User: My target is a putative Fe-Mo cluster-binding NifX family protein from Parvibacter caecicola: MKIAVACEGGGVVSSKPGHCSSFVCYTVDKGIVTDCRNLPVFDNTPQKAAGILKALGLDALIAAGIDDELSQDLSDGQIEVVLRDGGAVREELEDYLNCLMSGEEEDYLD

My starting binder is a nanobody: QVQLVESGGGLVQAGGSLRLSCAASGSLGKNNLMGWYRQAPGKQRELVAAITSERYAIYADSVKGRFTLSRDNAKNTVYLQMNSLKPEDTAVYYCNVIDGRDYWGQGTQVTVSS

In silico complex, binder last:
């Protein structure tokens, strides 16, 4: 599966993927990260972010928040938005993968 | 099903310019990302630049302002204009296309002499 994390500087999960500084794209197979790419996005906008994220062939985007317009655009592209508390990118990715491996479903609040 | 044909590499003096081209054969979906990665000996492959079909471009920090990526959607071709080349830019440059799957070119050598 392919998962992106919206990042601010310093490896922290962004609450604003339409304005974040980069996306880290992970390829995961059976809970194991097999590829990792950092995609810096200068002068990011919601439209630029949507275009990049849809082009990556993602299954999910991890973020600490998201505006409604971008959320709808990603949903139209079959990309699940996974909301997490802000924190270190790698820790939030690993936490999400552990939840998937346990078979627990996460509830979306809005 | 997507094949990539790269051209334009070579030897150039520092401060010079080169233009790389990569043409993708076959059909691409509506949402795809075309671009370039590079790998110097003993180093990991790194992003150089990538561009969406809507022409939103992203660049590695080390090349921003010096390199310009553009695409011709009718020809499924991307062009990397490399200006103000430095010896640190010496690497094999690989075309990459993401269209549900990753596709890679065979690589073209760029050598920048001092």
């Amino acid at each position: 599966m392919k998962i992106a994390v919206a990042c601010e500087g310093g490896g922290v999960v962004s609450s604003k993927p339409g304005h974040c500084s980069s996306f880290v794209c992970y390829t995961v197979d059976k809970g194991i990260v097999t590829d990792c790419r950092n995609l810096p996005v200068f002068d990011n906008t919601p439209q630029k972010a949507a275009g990049i994220l849809k082009a990556l062939g993602l299954d999910a985007l991890i973020a600490a928040g998201i505006d409604d317009e971008l959320s709808q655009d990603l949903s139209d592209g079959q990309i699940e938005v996974v909301l997490r508390d802000g924190g270190a990118v790698r820790e939030e990715l690993e936490d999400y993968l552990n939840c998937l491996m346990s078979g627990e479903e996460e509830d979306y609040l809005d | 099903q997507v094949q990539l044909v790269e051209s334009g590499g070579g030897l150039v003096q520092a401060g010079g310019s080169l233009r790389l081209s990569c043409a993708a054969s076959g059909s691409l979906g509506k949402n795809n990302l075309m671009g370039w990665y590079r790998q110097a000996p003993g180093k990991q492959r790194e992003l150089v630049a990538a561009i969406t079909s809507e022409r939103y471009a992203i660049y590695a920090d080390s090349v921003k302002g010096r390199f310009t990526l553009s695409r011709d959607n009718a020809k499924n071709t991307v062009y990397l204009q490399m200006n103000s080349l430095k010896p640190e830019d010496t690497a094999v440059y690989y075309c990459n296309v993401i269209d549900g799957r990753d596709y890679w070119g065979q690589g073209t050598q760029v050598t920048v002499s001092s």

Where do they meet?

Advisor: The site spans a target helix, from Gln47 to Leu56, and a strand and loop, from Arg37 to Asp43, plus Lys2. Numbering is sequential along each chain, not an antibody scheme. All structures and binding effects here are computed, not measured.

User: Binder Thr52, in CDR2, rests against target Ile52. Which way does T52D move binding?

Advisor: Downward: predicted binding deteriorates. The aspartate only grazes target Gly51 and Ile52, and binder Ala57 loses its backbone hydrogen bond to target Lys48. A charge probably suits this nonpolar spot poorly.

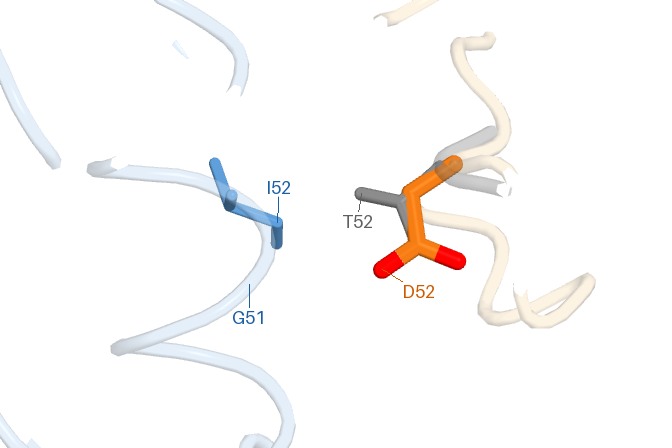
T52D near Gly51 and Ile52, with the old side chain gray, the new one orange and target residues blue. Dashes in these pictures mark polar contacts in a single prediction; the text follows the consensus of the predictions, so the two can differ.

User: Binder Tyr59 skims target Pro40 and Phe42. What does Y59R, together with T52Q, do to affinity?

Advisor: It lowers predicted affinity sharply. No reliable binding arrangement emerges, and either mutation could be responsible.

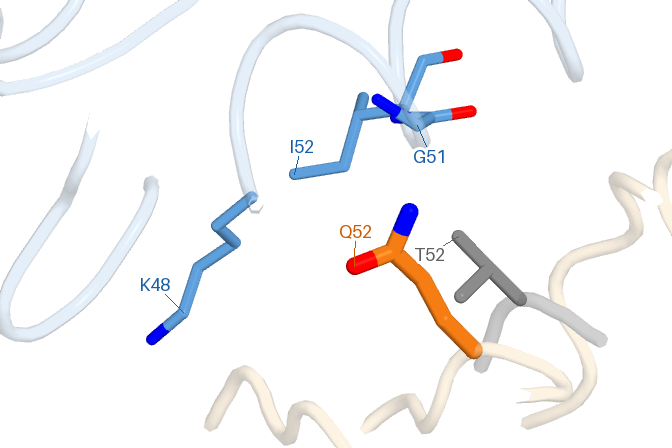
T52Q near target Lys48, Gly51 and Ile52.

User: Binder Tyr56 lies against target Gln47 and Lys48, and binder Ile98 against target Leu56. Could Y56R with I98E boost binding?

Advisor: No, predicted binding falls steeply, with no convincing complex. Arginine beside a lysine and glutamate against a leucine are both plausible mismatches.

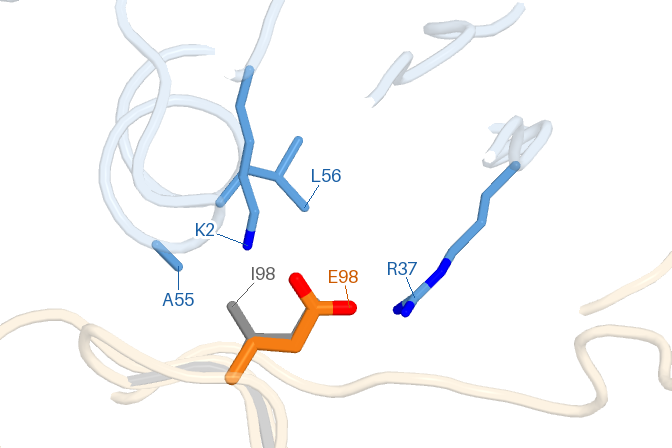
I98E overlaid on the earlier pose, near target Lys2, Arg37, Ala55 and Leu56.

User: Binder Leu33, in CDR1, hardly reaches target Ala55 and Leu56. Does L33F with Y56F compromise binding relative to the starting design?

Advisor: No, it's a predicted improvement, and this becomes the current lead. Binder Phe33 settles against target Ile52, Ala55 and Leu56, while binder Phe56 keeps the tyrosine's contacts and adds target Gly51. Fuller nonpolar coverage of the helix probably helps, though neither mutation can take sole credit.

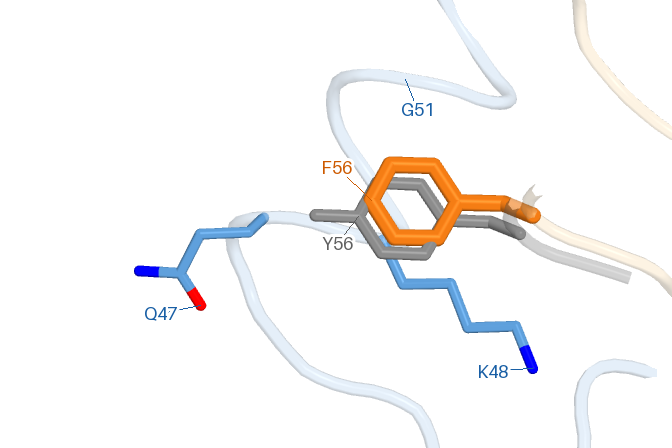
Y56F near target Gln47, Lys48 and Gly51.

User: Binder Asp102, in CDR3, forms salt bridges with target Lys2 and Arg37. Which way does binding go with D102E and the reversion F33L?

Advisor: Downward, in the prediction. The glutamate bridges only to Arg37, and the leucine loosens contact with the helix. Either loss could matter.

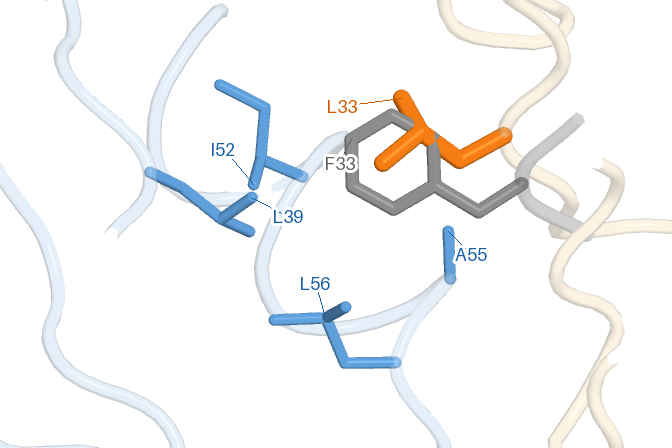
F33L near target Leu39, Ile52, Ala55 and Leu56.

User: What does replacing that same aspartate through D102Y alone do to affinity?

Advisor: It greatly lowers predicted affinity, leaving the binder's placement uncertain. The target's Lys2 and Arg37 seem to want a negative partner.

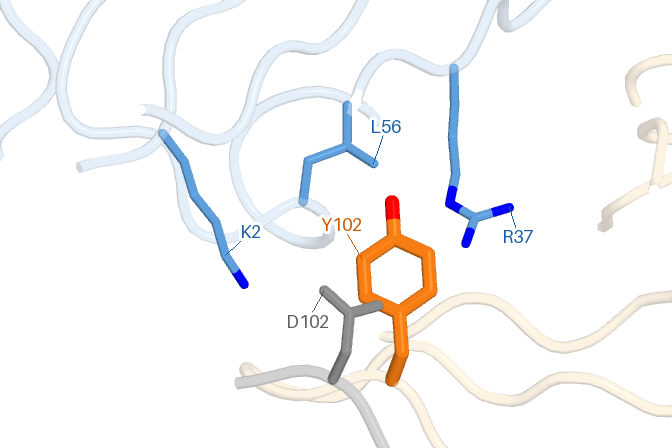
D102Y near target Lys2, Arg37 and Leu56.

User: Binder Asn96, in CDR3, hydrogen-bonds to target Arg37. Could N96G boost binding?

Advisor: No, binding is expected to be far weaker, with no dependable pose. Glycine cannot make that side-chain bond and may also loosen the loop's base.

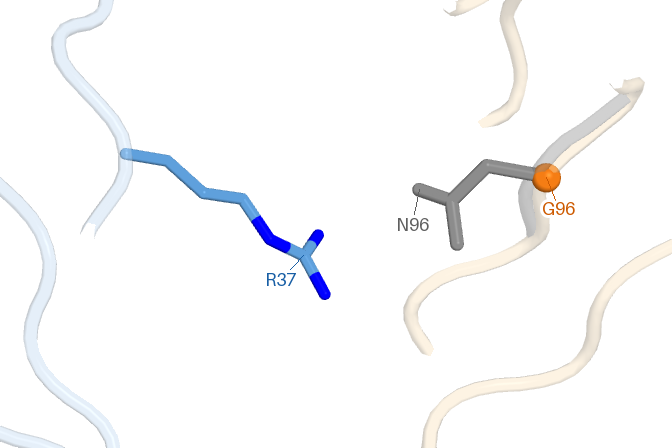
N96G overlaid on the earlier pose, near target Arg37.

User: Binder Phe33 covers target Ile52, Ala55 and Leu56. Does F33W compromise binding relative to the current lead?

Advisor: Yes, severely, according to the prediction. No clear docking emerges. Tryptophan may be too bulky for a space that accommodates phenylalanine.

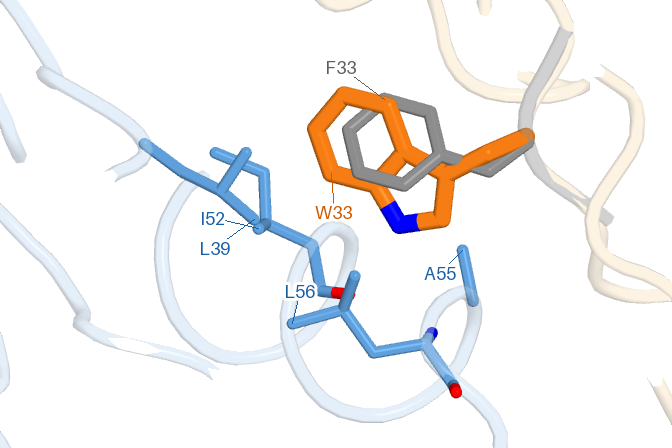
F33W overlaid on the earlier pose, near target Leu39, Ile52, Ala55 and Leu56.

User: Binder Asn31, in CDR1, leans on target Lys54, and binder Phe56 on target Gln47, Lys48 and Gly51. Where do N31F and F56S take binding?

Advisor: Far downward, as modelled. The new phenylalanine still meets Lys54, but the serine merely brushes Lys48. Losing the ring at 56 is the likelier cause, though it isn't isolated.

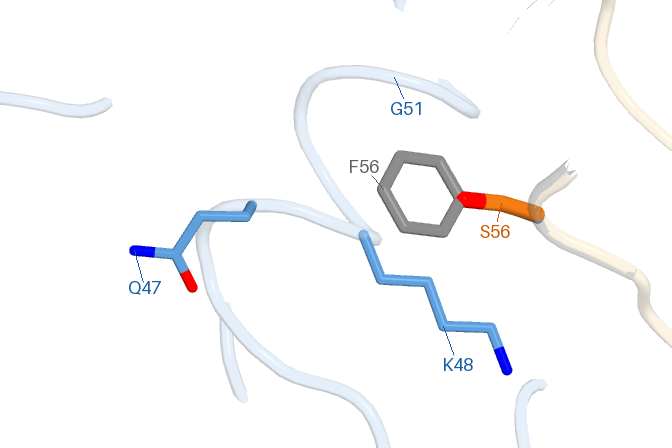
F56S near target Gln47, Lys48 and Gly51.

User: Binder Ala57 bonds to target Lys48 through its backbone. What does A57N with F56D do to affinity?

Advisor: It lowers predicted affinity. The backbone bond survives, but the aspartate lies against target Lys48 alone. Opposite charge there may not make up for the ring's broader contact.

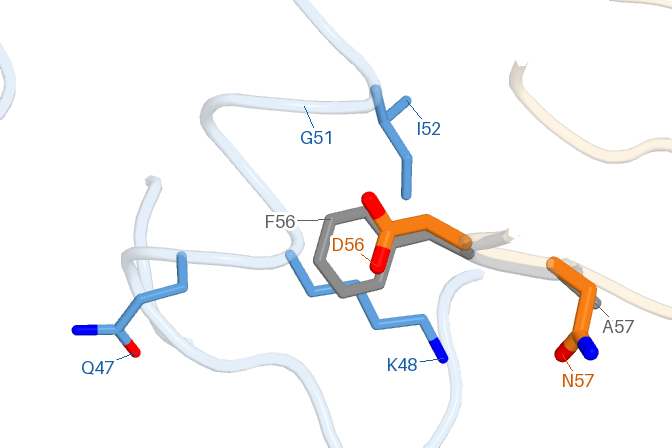
F56D and A57N near target Gln47, Lys48, Gly51 and Ile52.

User: Binder Asn32 grazes target Ala55, and binder Ile58, in CDR2, sits on target Leu39 and Val41. Could N32V with I58F boost binding?

Advisor: No, computed binding is much weaker. There is no trustworthy pose, so contacts cannot explain why.

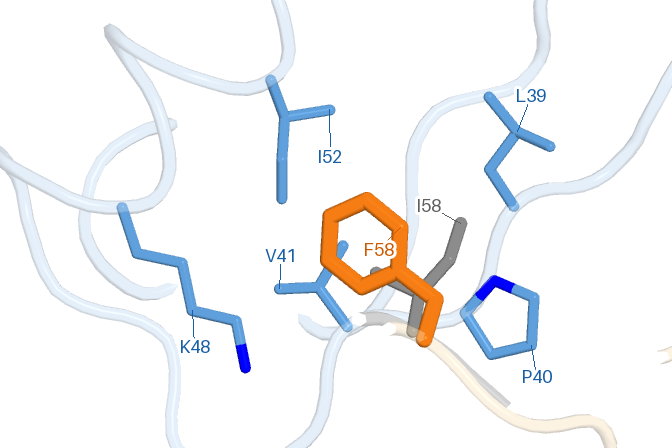
I58F overlaid on the earlier pose, near target Leu39, Pro40, Val41, Lys48 and Ile52.

User: Binder Glu54, in CDR2, just reaches target Gly51. Does E54D with F33L compromise binding?

Advisor: Yes, the predicted loss is large. The aspartate finds no steady partner, the leucine scarcely meets the helix, and binder Ala57 loses its bond to target Lys48. The hold on the helix apparently slackens, through either or both mutations.

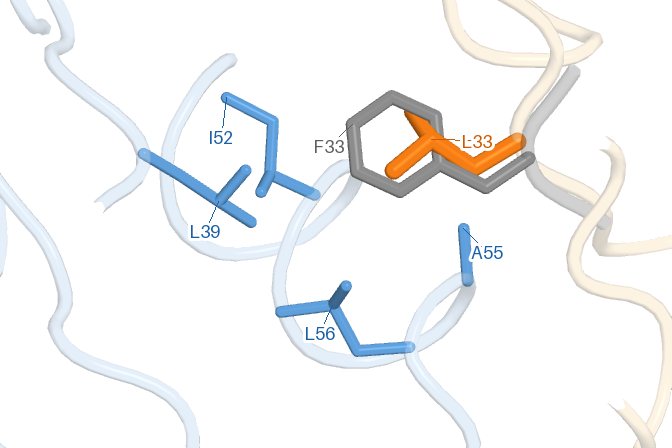
F33L, from the design with E54D, near target Leu39, Ile52, Ala55 and Leu56.

User: Binder Ile98, in CDR3, contacts target Leu56. In which direction does I98L with F56S shift binding?

Advisor: Steeply downward, by prediction. The leucine keeps that contact, but the serine again gives up most of the ring's packing, and binder Asn96 and Trp104 lose contacts with target Arg37. Both designs carrying F56S fare badly, which casts suspicion on it without clearing I98L.

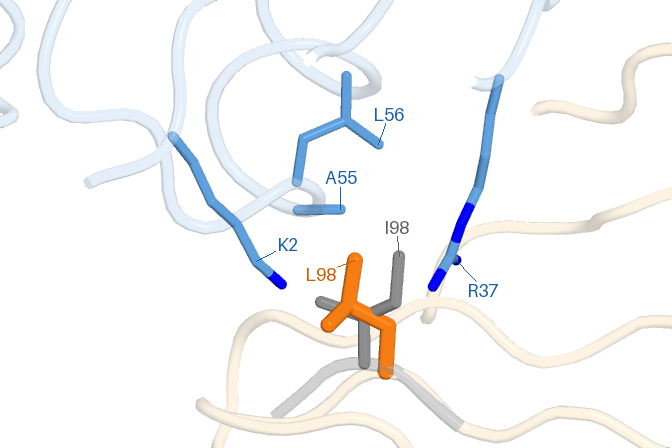
I98L near target Lys2, Arg37, Ala55 and Leu56.

User: What does N31Q, at the asparagine resting on target Lys54, do to affinity?

Advisor: It leaves predicted affinity about unchanged, and the current lead stays. Glutamine touches Lys54 only lightly, suggesting that close packing there contributes little.

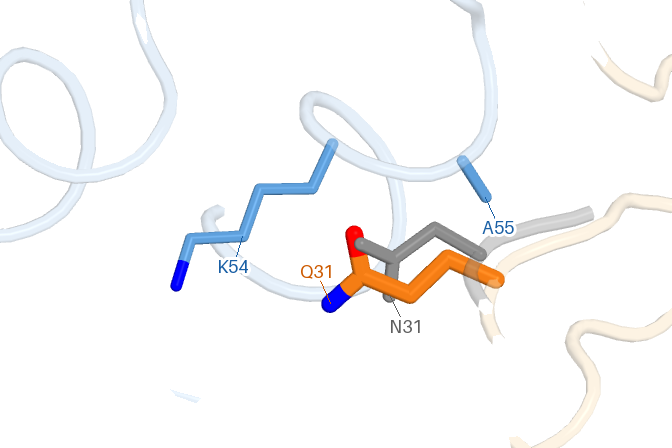
N31Q near target Lys54 and Ala55.

User: Could F56P, replacing the ring on target Gln47, Lys48 and Gly51, boost binding?

Advisor: No, modelled binding drops heavily, and the binder finds no settled position. Proline removes the aromatic surface and may also distort CDR2.

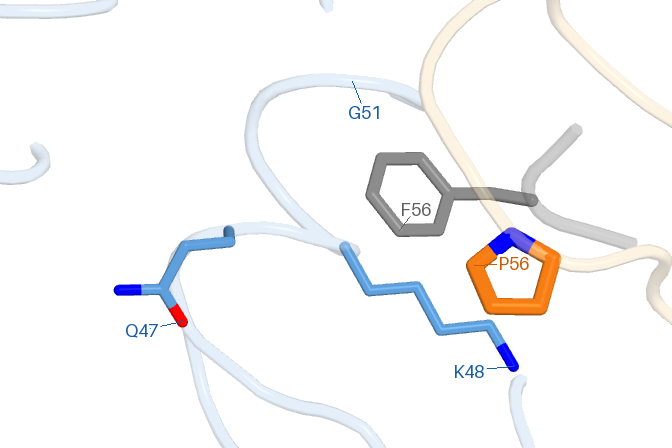
F56P overlaid on the earlier pose, near target Gln47, Lys48 and Gly51.

User: Does I58D, replacing the isoleucine on target Leu39 and Val41, compromise binding?

Advisor: No, it's a predicted improvement, and this design becomes the current lead. Binder Asp58 nestles against target Val41, Phe42 and Lys48, hydrogen-bonds to the backbone of target Phe42 and Asp43, and forms a salt bridge with Lys48. Backbone amides and a nearby positive charge make a good home for a carboxylate, which probably explains the gain at a seemingly hydrophobic position.

Other contacts shift too. Binder Phe33 trades target Ala55 and Leu56 for Leu39, binder Leu47 picks up target Pro40, and binder Tyr37 switches from packing against target Arg37 to hydrogen-bonding with it.

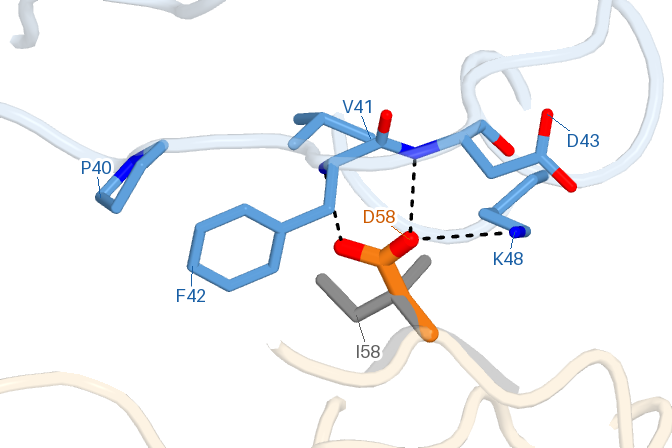
I58D near target Pro40, Val41, Phe42, Asp43 and Lys48, with the old binder overlaid on the new pose.

User: Binder Gly100, in CDR3, makes backbone hydrogen bonds to target Lys2 and Ala55, and binder Asn31 still meets target Lys54. Which way do N31D and G100L move binding?

Advisor: Downward: predicted binding deteriorates greatly. Both positions keep those contacts, although binder Phe56 loses its packing on target Lys48. That hardly explains so large a drop. The loop may need glycine's flexibility, but N31D could also be responsible.

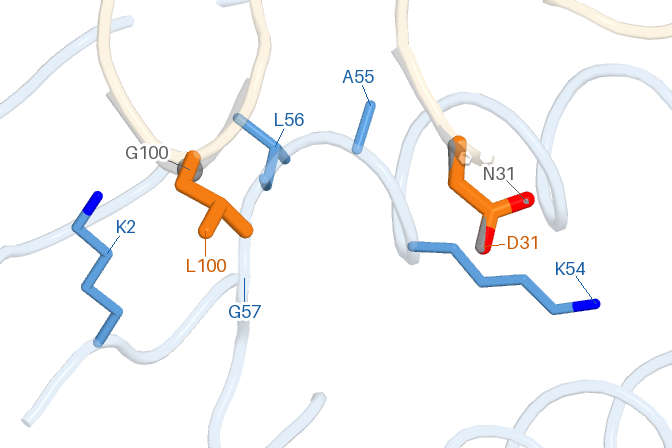
G100L and N31D near target Lys2, Lys54, Ala55, Leu56 and Gly57.

User: Which design is best overall?

Advisor: The one carrying L33F, Y56F and I58D, which is predicted to bind far better than the start, with a confidently modelled interface. Its sequence is: QVQLVESGGGLVQAGGSLRLSCAASGSLGKNNFMGWYRQAPGKQRELVAAITSERFADYADSVKGRFTLSRDNAKNTVYLQMNSLKPEDTAVYYCNVIDGRDYWGQGTQVTVSS

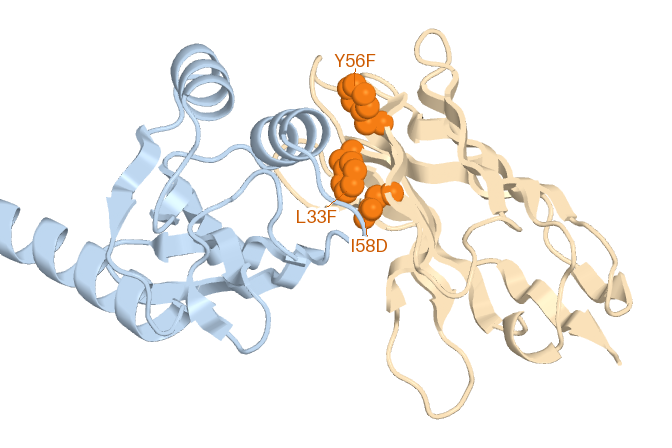
The final complex, with the target pale blue, the binder pale orange and the side chains changed by L33F, Y56F and I58D as orange spheres.

User: What does this target want from a binder?

Advisor: The predictions favor nonpolar packing along the target helix, flanked by polar anchors. Phenylalanines at binder positions 33 and 56 supply the packing, the first on target Leu39 and Ile52 and the second on target Gln47 and Lys48, with binder Ile98 covering target Leu39, Ala55 and Leu56.

For anchors, they favor aspartate at binder 58, facing the target's loop backbone and Lys48, and at binder 102, facing target Arg37. Binder Asn96 is worth keeping, as are Thr52 and, less certainly, Gly100, while position 31 tolerates glutamine.

In the binder, they argue against aspartate at 52, tryptophan at 33, glycine at 96, tyrosine at 102 and proline at 56. Designs with leucine at 33, or serine or aspartate at 56, also fare worse, though that evidence comes from paired mutations.